# Designing a minibinder against CbiX

The target is the bacterial cobalamin biosynthesis protein CbiX.

Target sequence: MAKLLFLGVHGSADPTNAAMPFIMANGAKQAGHEAQIVLANEAVDLLTGPVAENLVPFGWPPFKEILAETLAAKIPIHV

Starting binder sequence: SDLERIREAVKEMKKELKRLLGNDFDIDVSYSEDDDDIKIVYLTLRRKRPISPSELLKINEIINEIVDKYLNDDDTVVIVIFV

Predicted starting complex, target first:
């Protein structure tokens, strides 16, 4: 088991990069690793209601669905 | 020494990750040289092109396998950064 910390620095201006730390953390947890997420810079607003509800990365599931998986997996998210 | 072990692991991880994922990402792997108790490895990824969800799932599996192969101990933290 490895310990991974995913640093999110992109916000709603770059939706795909904003979502990647959450997707990768979900995958790391499924692989049996310890995963955590830290949000900094533009990413600090991703957990606000309007952003979390409305962010849709092009060609990807809505961010709220990705975030719901992260929360259900009990992956710590630090701001 | 533990730092020499981490240095060799980082060197091999960078080489393998660039070979496997270099078409999809600009990749850097580095480590902290002044940590006595916790070893910190930084994995920095810059996306070079749009990546589909199915491609990302495969990429995630590759990264997790490489991290597990080289850095799966309690004293090492891998910080993953998308730039």
């Amino acid at each position: 088991m490895a310990k991974l910390l995913f640093l999110g620095v992109h916000g709603s201006a770059d939706p795909t990069n904003a979502a990647m730390p959450f997707i990768m953390a979900n995958g790391a947890k499924q692989a049996g690793h310890e995963a955590q997420i830290v949000l900094a810079n533009e990413a600090v607003d991703l957990l606000t209601g309007p952003v979390a509800e409305n962010l849709v990365p092009f060609g990807w599931p809505p961010f709220k669905e990705i975030l719901a998986e992260t929360l259900a997996a009990k992956i710590p998210i630090h701001v | 020494s533990d730092l020499e072990r981490i240095r060799e692991a980082v060197k091999e991880m960078k080489k393998e990750l660039k070979r496997l994922l270099g078409n999809d990402f600009d990749i850097d792997v580095s480590y902290s040289e002044d940590d006595d108790d916790i070893k910190i490895v930084y994995l920095t990824l810059r996306r070079k092109r749009p990546i589909s969800p199915s491609e990302l799932l495969k990429i995630n599996e590759i990264i997790n396998e490489i991290v597990d192969k080289y850095l799966n101990d309690d004293d090492t933290v891998v910080i993953v950064i998308f730039v």

All structures and effects on binding described here are computed predictions, not measurements.

## Step 1

What does R47T/N60A/F82I do to the starting binder?

It is expected to hurt. On the binder's second strand, T47 loses the arginine's contact with target T16, while A60, on the second helix, still meets target M24. On the third strand, I82 keeps target M20 and M24 but gives up P21 and a backbone hydrogen bond to H10. Binder F25 also leaves target M20. Smaller side chains may cover too little surface, though no single replacement can be blamed. The starting design remains the current lead.

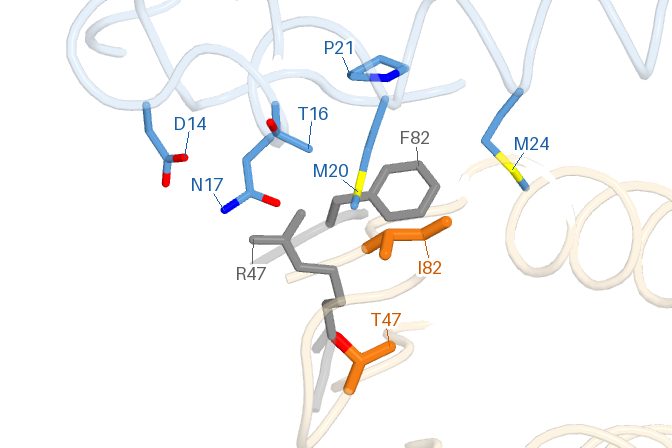
F82I and R47T near target T16, M20, P21 and M24, with old side chains gray, new ones orange and target residues blue. The close-ups each come from a single predicted structure, whose polar contacts are dashed; the text goes by what most predictions agree on, which may be fewer bonds.

## Step 2

How does N60L/L71Y/V77D compare with the current lead?

This variant is expected to be a much weaker binder and is dropped. Binder N60 originally rests against target M24, while loop residue L71 grazes target A2 and strand residue V77 grazes K3 and L5. The new complex cannot be modelled reliably, so contacts offer no explanation. Aspartate generally suits strands poorly, which is one possible cause.

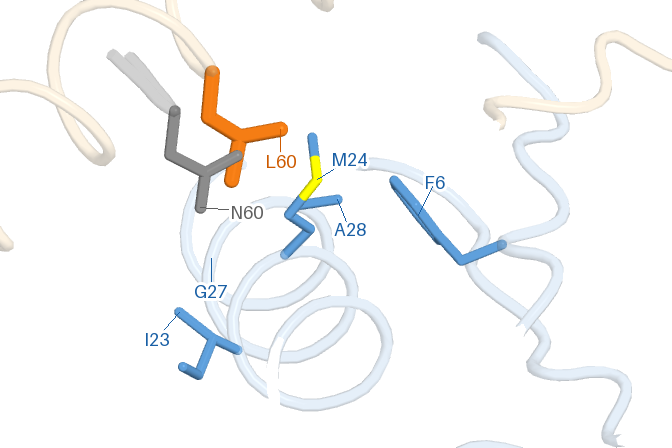
N60L beside target I23, M24, G27 and A28.

## Step 3

What follows from N60R/V67A/F82I?

The combination is predicted to be beneficial and becomes the current lead. Binder R60 keeps target M24, extends to G27 and hydrogen-bonds to the backbone of I23. Arginine plausibly fits because its long stem can lie along the target helix while its tip donates hydrogen bonds. Binder N64 gains a bond to the backbone of target G27, and A67 still meets target L4. F82I sheds the same contacts as in step 1, so those losses alone need not spoil a design.

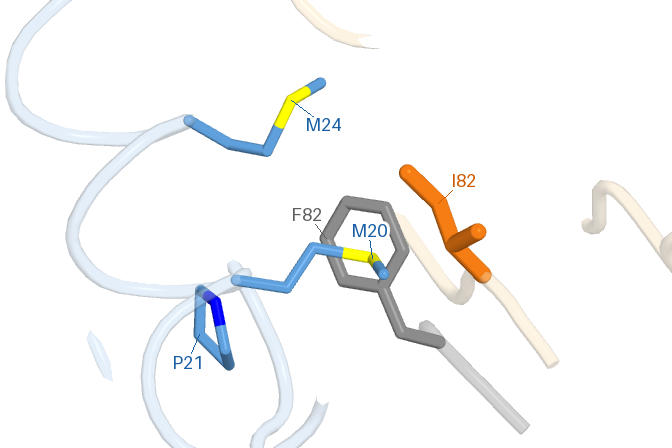
F82I beside target M20, P21 and M24.

## Step 4

Where does R60K/D75N/I79V leave the design?

It is predicted to be strongly deleterious, and the current lead stays. Binder K60 still lies against target M24 and G27 but lacks the hydrogen bond to I23, suggesting that positive charge alone does not substitute for arginine. On the third strand, N75 loses the aspartate's salt bridge to target K3, while V79 retains target L5. Binder R47 also loses a hydrogen bond to target N17. Any of these polar losses could contribute.

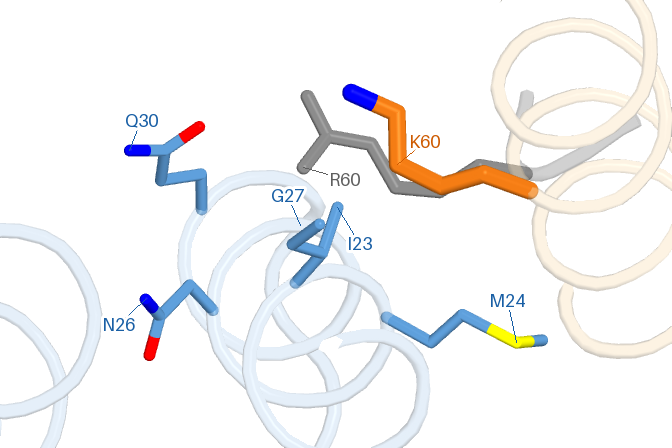
R60K near target I23, M24 and G27.

## Step 5

What is the effect of R60H/D68L, both on the second helix?

The pair is expected to hurt greatly and is discarded. In the current lead, R60 bonds to the backbone of target I23 and D68 leans on target H33. Histidine may lack the reach for that bond, but the variant's placement is too uncertain to show what either new side chain does.

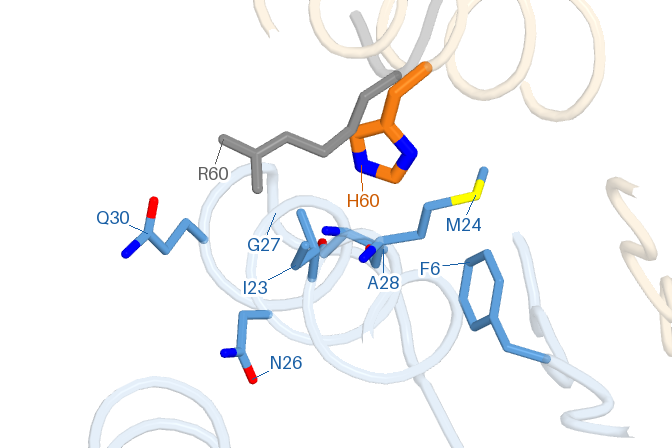
R60H near target I23, M24 and G27.

## Step 6

How does the binder fare with D68G/V83L?

The result is expected to be a stronger binder and takes over as the current lead. The contacts do not explain why: G68 only brushes target H33, where aspartate made fuller contact, and neither valine nor leucine at the binder's last position engages the target consistently. The gain belongs to the pair.

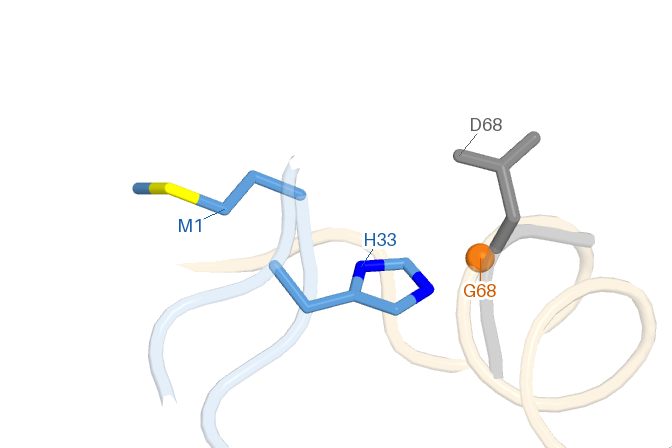
D68G with target M1 and H33.

## Step 7

What comes of I6V/I63V/D73S?

These replacements are predicted to be neutral and are not kept. Position 6, on the binder's first helix, is outside the interface with either residue. On the second helix, V63 meets target M24 more fully than isoleucine did, while L56 trades target M24 for I23. Loop residue S73 loses a faint contact with target M1. These small exchanges may simply cancel.

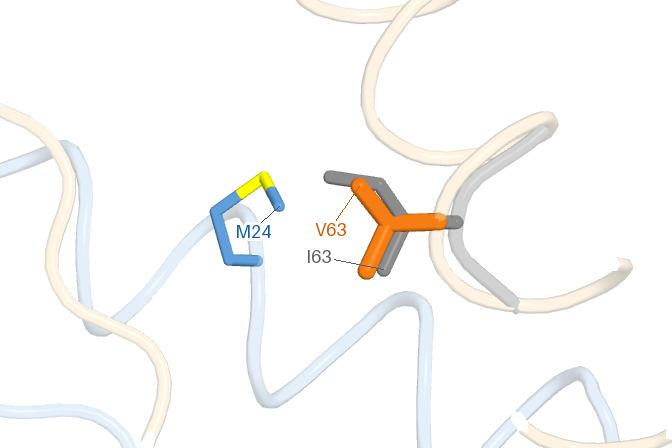
I63V beside target M24.

## Step 8

How does N64Q/A67G/L71G affect the current lead?

It is expected to hurt, so the current lead holds. Binder N64 hydrogen-bonds to the backbone of target G27, makes a backbone-mediated bond with H33, and nestles against A28, A31 and H33. Q64 keeps only the packing with A28 and H33, suggesting that the longer amide is misplaced for those bonds. The glycines lose light contacts, with target L4 at position 67 and target A2 at position 71, and may also loosen the helix and following loop.

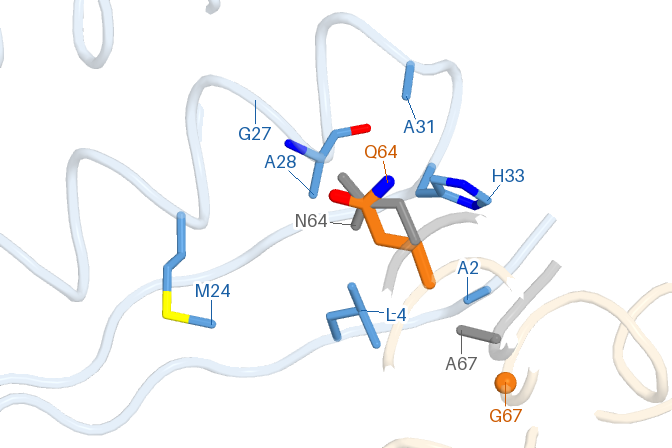
N64Q and A67G near target L4, G27, A28, A31 and H33.

## Step 9

What happens with D74I/V77G/V78R, in and just before the third strand?

A much weaker binder is expected, and it is set aside. In the current lead, this strand pairs with the target's: V78 shares backbone hydrogen bonds with target K3 and L5 and contacts L4. R78 merely rests against L5, I74 loses its backbone bond to K3, and G77 only skims K3. The pairing slips, with binder I79 now bonding to target K3 and binder V80 losing L5. Removing strand-favoring valines probably unsettles this shared sheet.

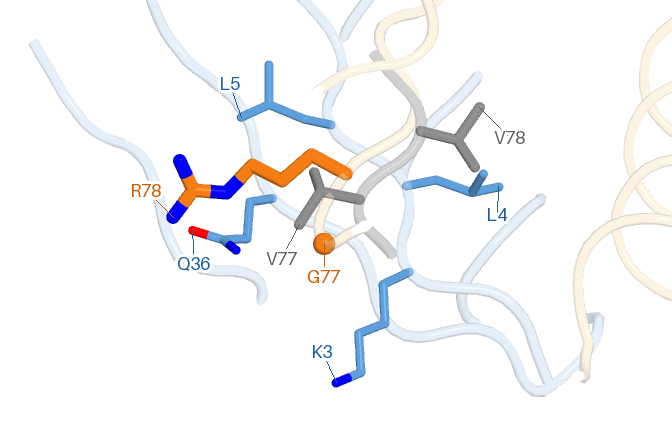
V78R and V77G opposite target K3, L4 and L5.

## Step 10

Does N23E/R47I/R60N change the picture?

It is predicted to make no real difference, and the current lead is retained. Position 23, on the binder's first helix, makes no lasting target contact either way. I47 loses the hydrogen bond to target N17, and binder N64 loses its bond to target G27. N60 covers less of the target helix than arginine but bonds to the backbone of M24 in place of I23. That substitute bond may compensate, so arginine is not indispensable here.

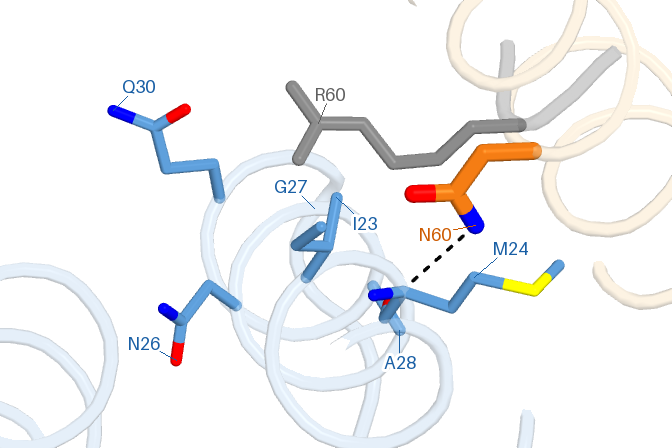
R60N near target I23, M24 and G27.

## Step 11

What should be expected of G68Q/D75Q/I79E?

The set is predicted to be deleterious and is not adopted. Binder Q68 actually adds contacts, meeting target H33 and bonding to the backbone of M1. Position 75 has no persistent partner in this lead or the variant. E79 still lies against target L5, but putting a carboxylate beside a leucine may cost more than Q68 gains. Extra contacts do not guarantee a better prediction.

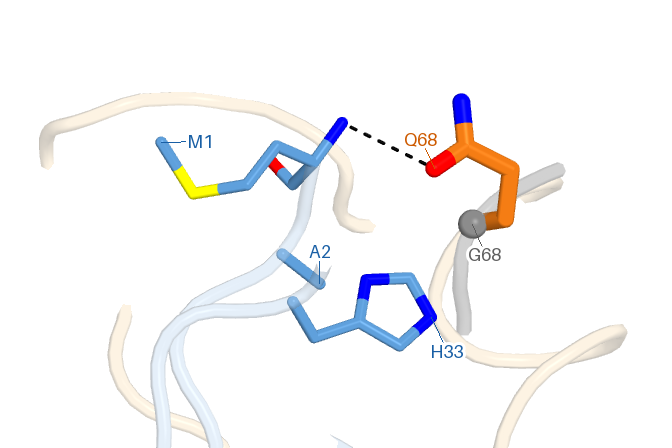
G68Q near target M1, A2 and H33.

## Step 12

How does R60Y/N64G/I79L perform?

It is expected to hurt severely, leaving the current lead in place. Binder Y60 abandons target I23 and M24 for G27 and A28, bonding to the backbone of G27. G64 loses the asparagine's hydrogen bonds and its fit against target A28 and A31. L79 keeps target L5 and adds L7, so the damage more likely lies in the binder's helix, where both polar anchors change together.

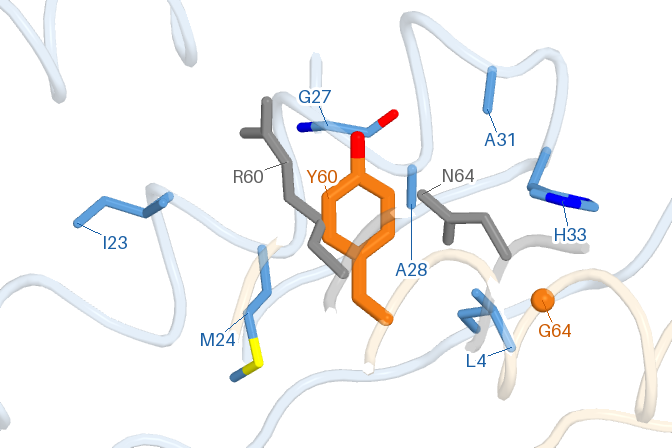
R60Y and N64G near target I23, M24, G27, A28, A31 and H33.

## Step 13

What does P53G/L56Y do at the start of the second helix?

The variant is expected to be a weaker binder and is not carried forward. Binder P53 lies against target G59 and W60, and L56 sits among target M20, M24 and W60. G53 instead makes a backbone bond with target F58, while Y56 keeps M20, reaches T16 and hydrogen-bonds to N17. Both leave the target's tryptophan, and the new polar contacts apparently do not repay that lost hydrophobic cover.

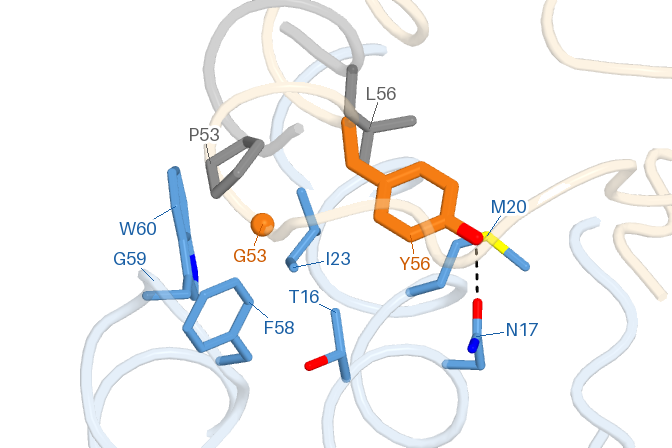
L56Y and P53G near target T16, N17, M20, F58, G59 and W60.

## Step 14

What is the verdict on N64V/D74E?

The pair is predicted to be deleterious, so the current lead continues. Loop residue E74 preserves the backbone bond to target K3, which points toward position 64. Valine there touches target A28 and H33 but loses A31 and the hydrogen bonds to G27 and H33. Along with steps 8 and 12, this suggests that the site needs asparagine's particular length and polarity.

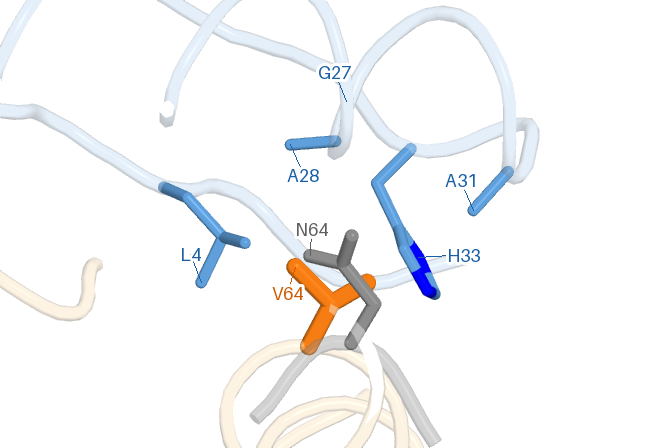
N64V near target G27, A28, A31 and H33.

## Step 15

How does the design respond to A67W/I82M?

The replacements are predicted to be neutral and are left behind. Binder W67 makes fuller contact with target L4 than alanine does. M82 loses the isoleucine's hold on target M20 and M24, only grazing M20 and H10. A hydrophobic gain on the helix may offset a loss on the strand.

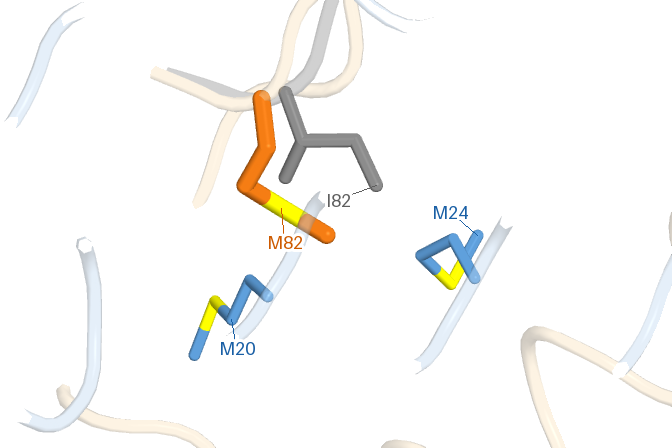
I82M beside target M20 and M24.

## Step 16

What results from L71I/D73T/I79V?

It is expected neither to help nor to hurt, and the current lead is unchanged. In the binder's loop, I71 skims target M1 and A2 just as leucine does, and T73 gives up a marginal contact with M1. V79 maintains target L5. Its tolerance here suggests that the large loss in step 4 came mainly from the other replacements.

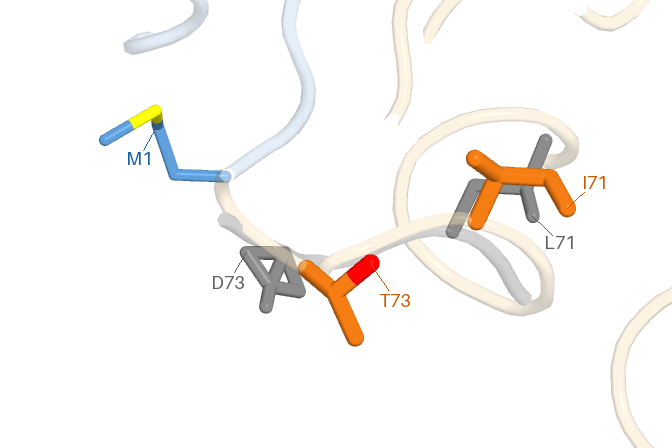
L71I and D73T with target M1.

## Step 17

How does D36E/A67M/V80I measure up?

It is expected to help and becomes the current lead. Loop position 36 stays clear of the target, while M67 settles against target L4, plausibly a good match for its flexible nonpolar chain. I80 contacts target L7, where valine met F6 and bonded to the backbone of L5. The binder's strand has slid by one residue: D75 and V77 now share backbone bonds with target K3, and D73 meets target M1. This pairing may fit better, despite the loss of the bond between binder R47 and target N17, but no replacement is tested alone.

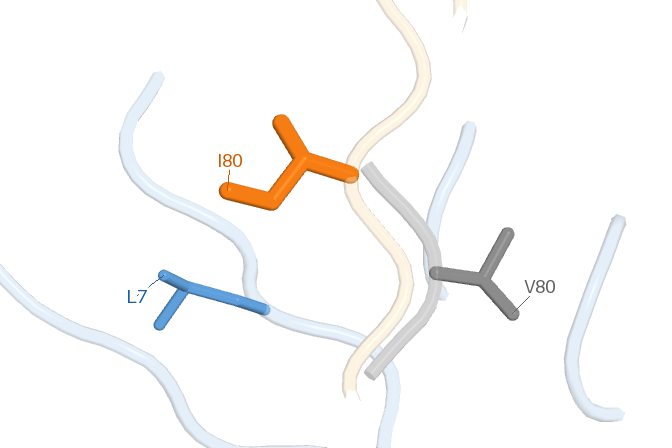
V80I beside target L7, with the old binder laid onto the new pose.

## Step 18

What does K18V/N72V/I80V do to the current lead?

It is predicted to be deleterious and is not kept. V18, on the binder's first helix, has no regular target partner, and loop residue V72 strengthens a faint contact with target M1. V80 returns to target F6 and to backbone bonds with L5 and L7. The earlier pairing reappears, as binder V78 bonds to target K3 and binder D73, D75 and V77 lose their new contacts. This supports, without proving, the idea that I80 promotes the more favorable alignment.

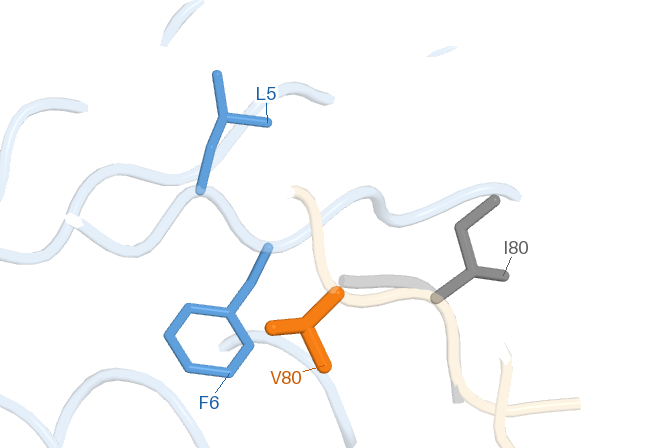
I80V near target L5 and F6, with the old binder laid onto the new pose.

## What the predictions favor

The best design comes from step 17 and carries D36E/N60R/V67M/D68G/V80I/F82I/V83L. It is expected to be a much stronger binder than the start, and its interface is modelled with confidence.

Final binder sequence: SDLERIREAVKEMKKELKRLLGNDFDIDVSYSEDDEDIKIVYLTLRRKRPISPSELLKIREIINEIMGKYLNDDDTVVIIIIL

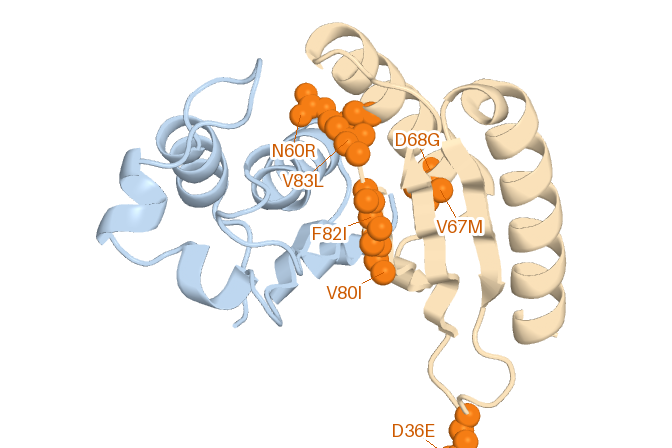
The final complex, with the target pale blue, the binder pale orange and side chains that differ from the start as orange spheres.

The predictions favor a binder that extends the target's sheet. Binder D73, D75, V77 and I79 pair through their backbones with target M1, K3, L5 and L7, while nonpolar side chains at 77 through 80 cover target L4 through L7. Binder I81 and L83 cover target M20, with I81 also reaching M24.

On the second helix, the predictions favor nonpolar P53, L56 and L57 around target W60, and a hydrophobic residue such as M67 against target L4. Between them belong hydrogen-bond donors that reach the target's backbone: arginine at 60, with asparagine tolerated, and asparagine at 64.

Designs fare worse with glycine or charged replacements in the pairing strand, with target W60 uncovered, with N64 replaced, or with alanine, leucine, lysine, histidine or tyrosine at binder position 60. Because these replacements come in combinations, each warning is an inference.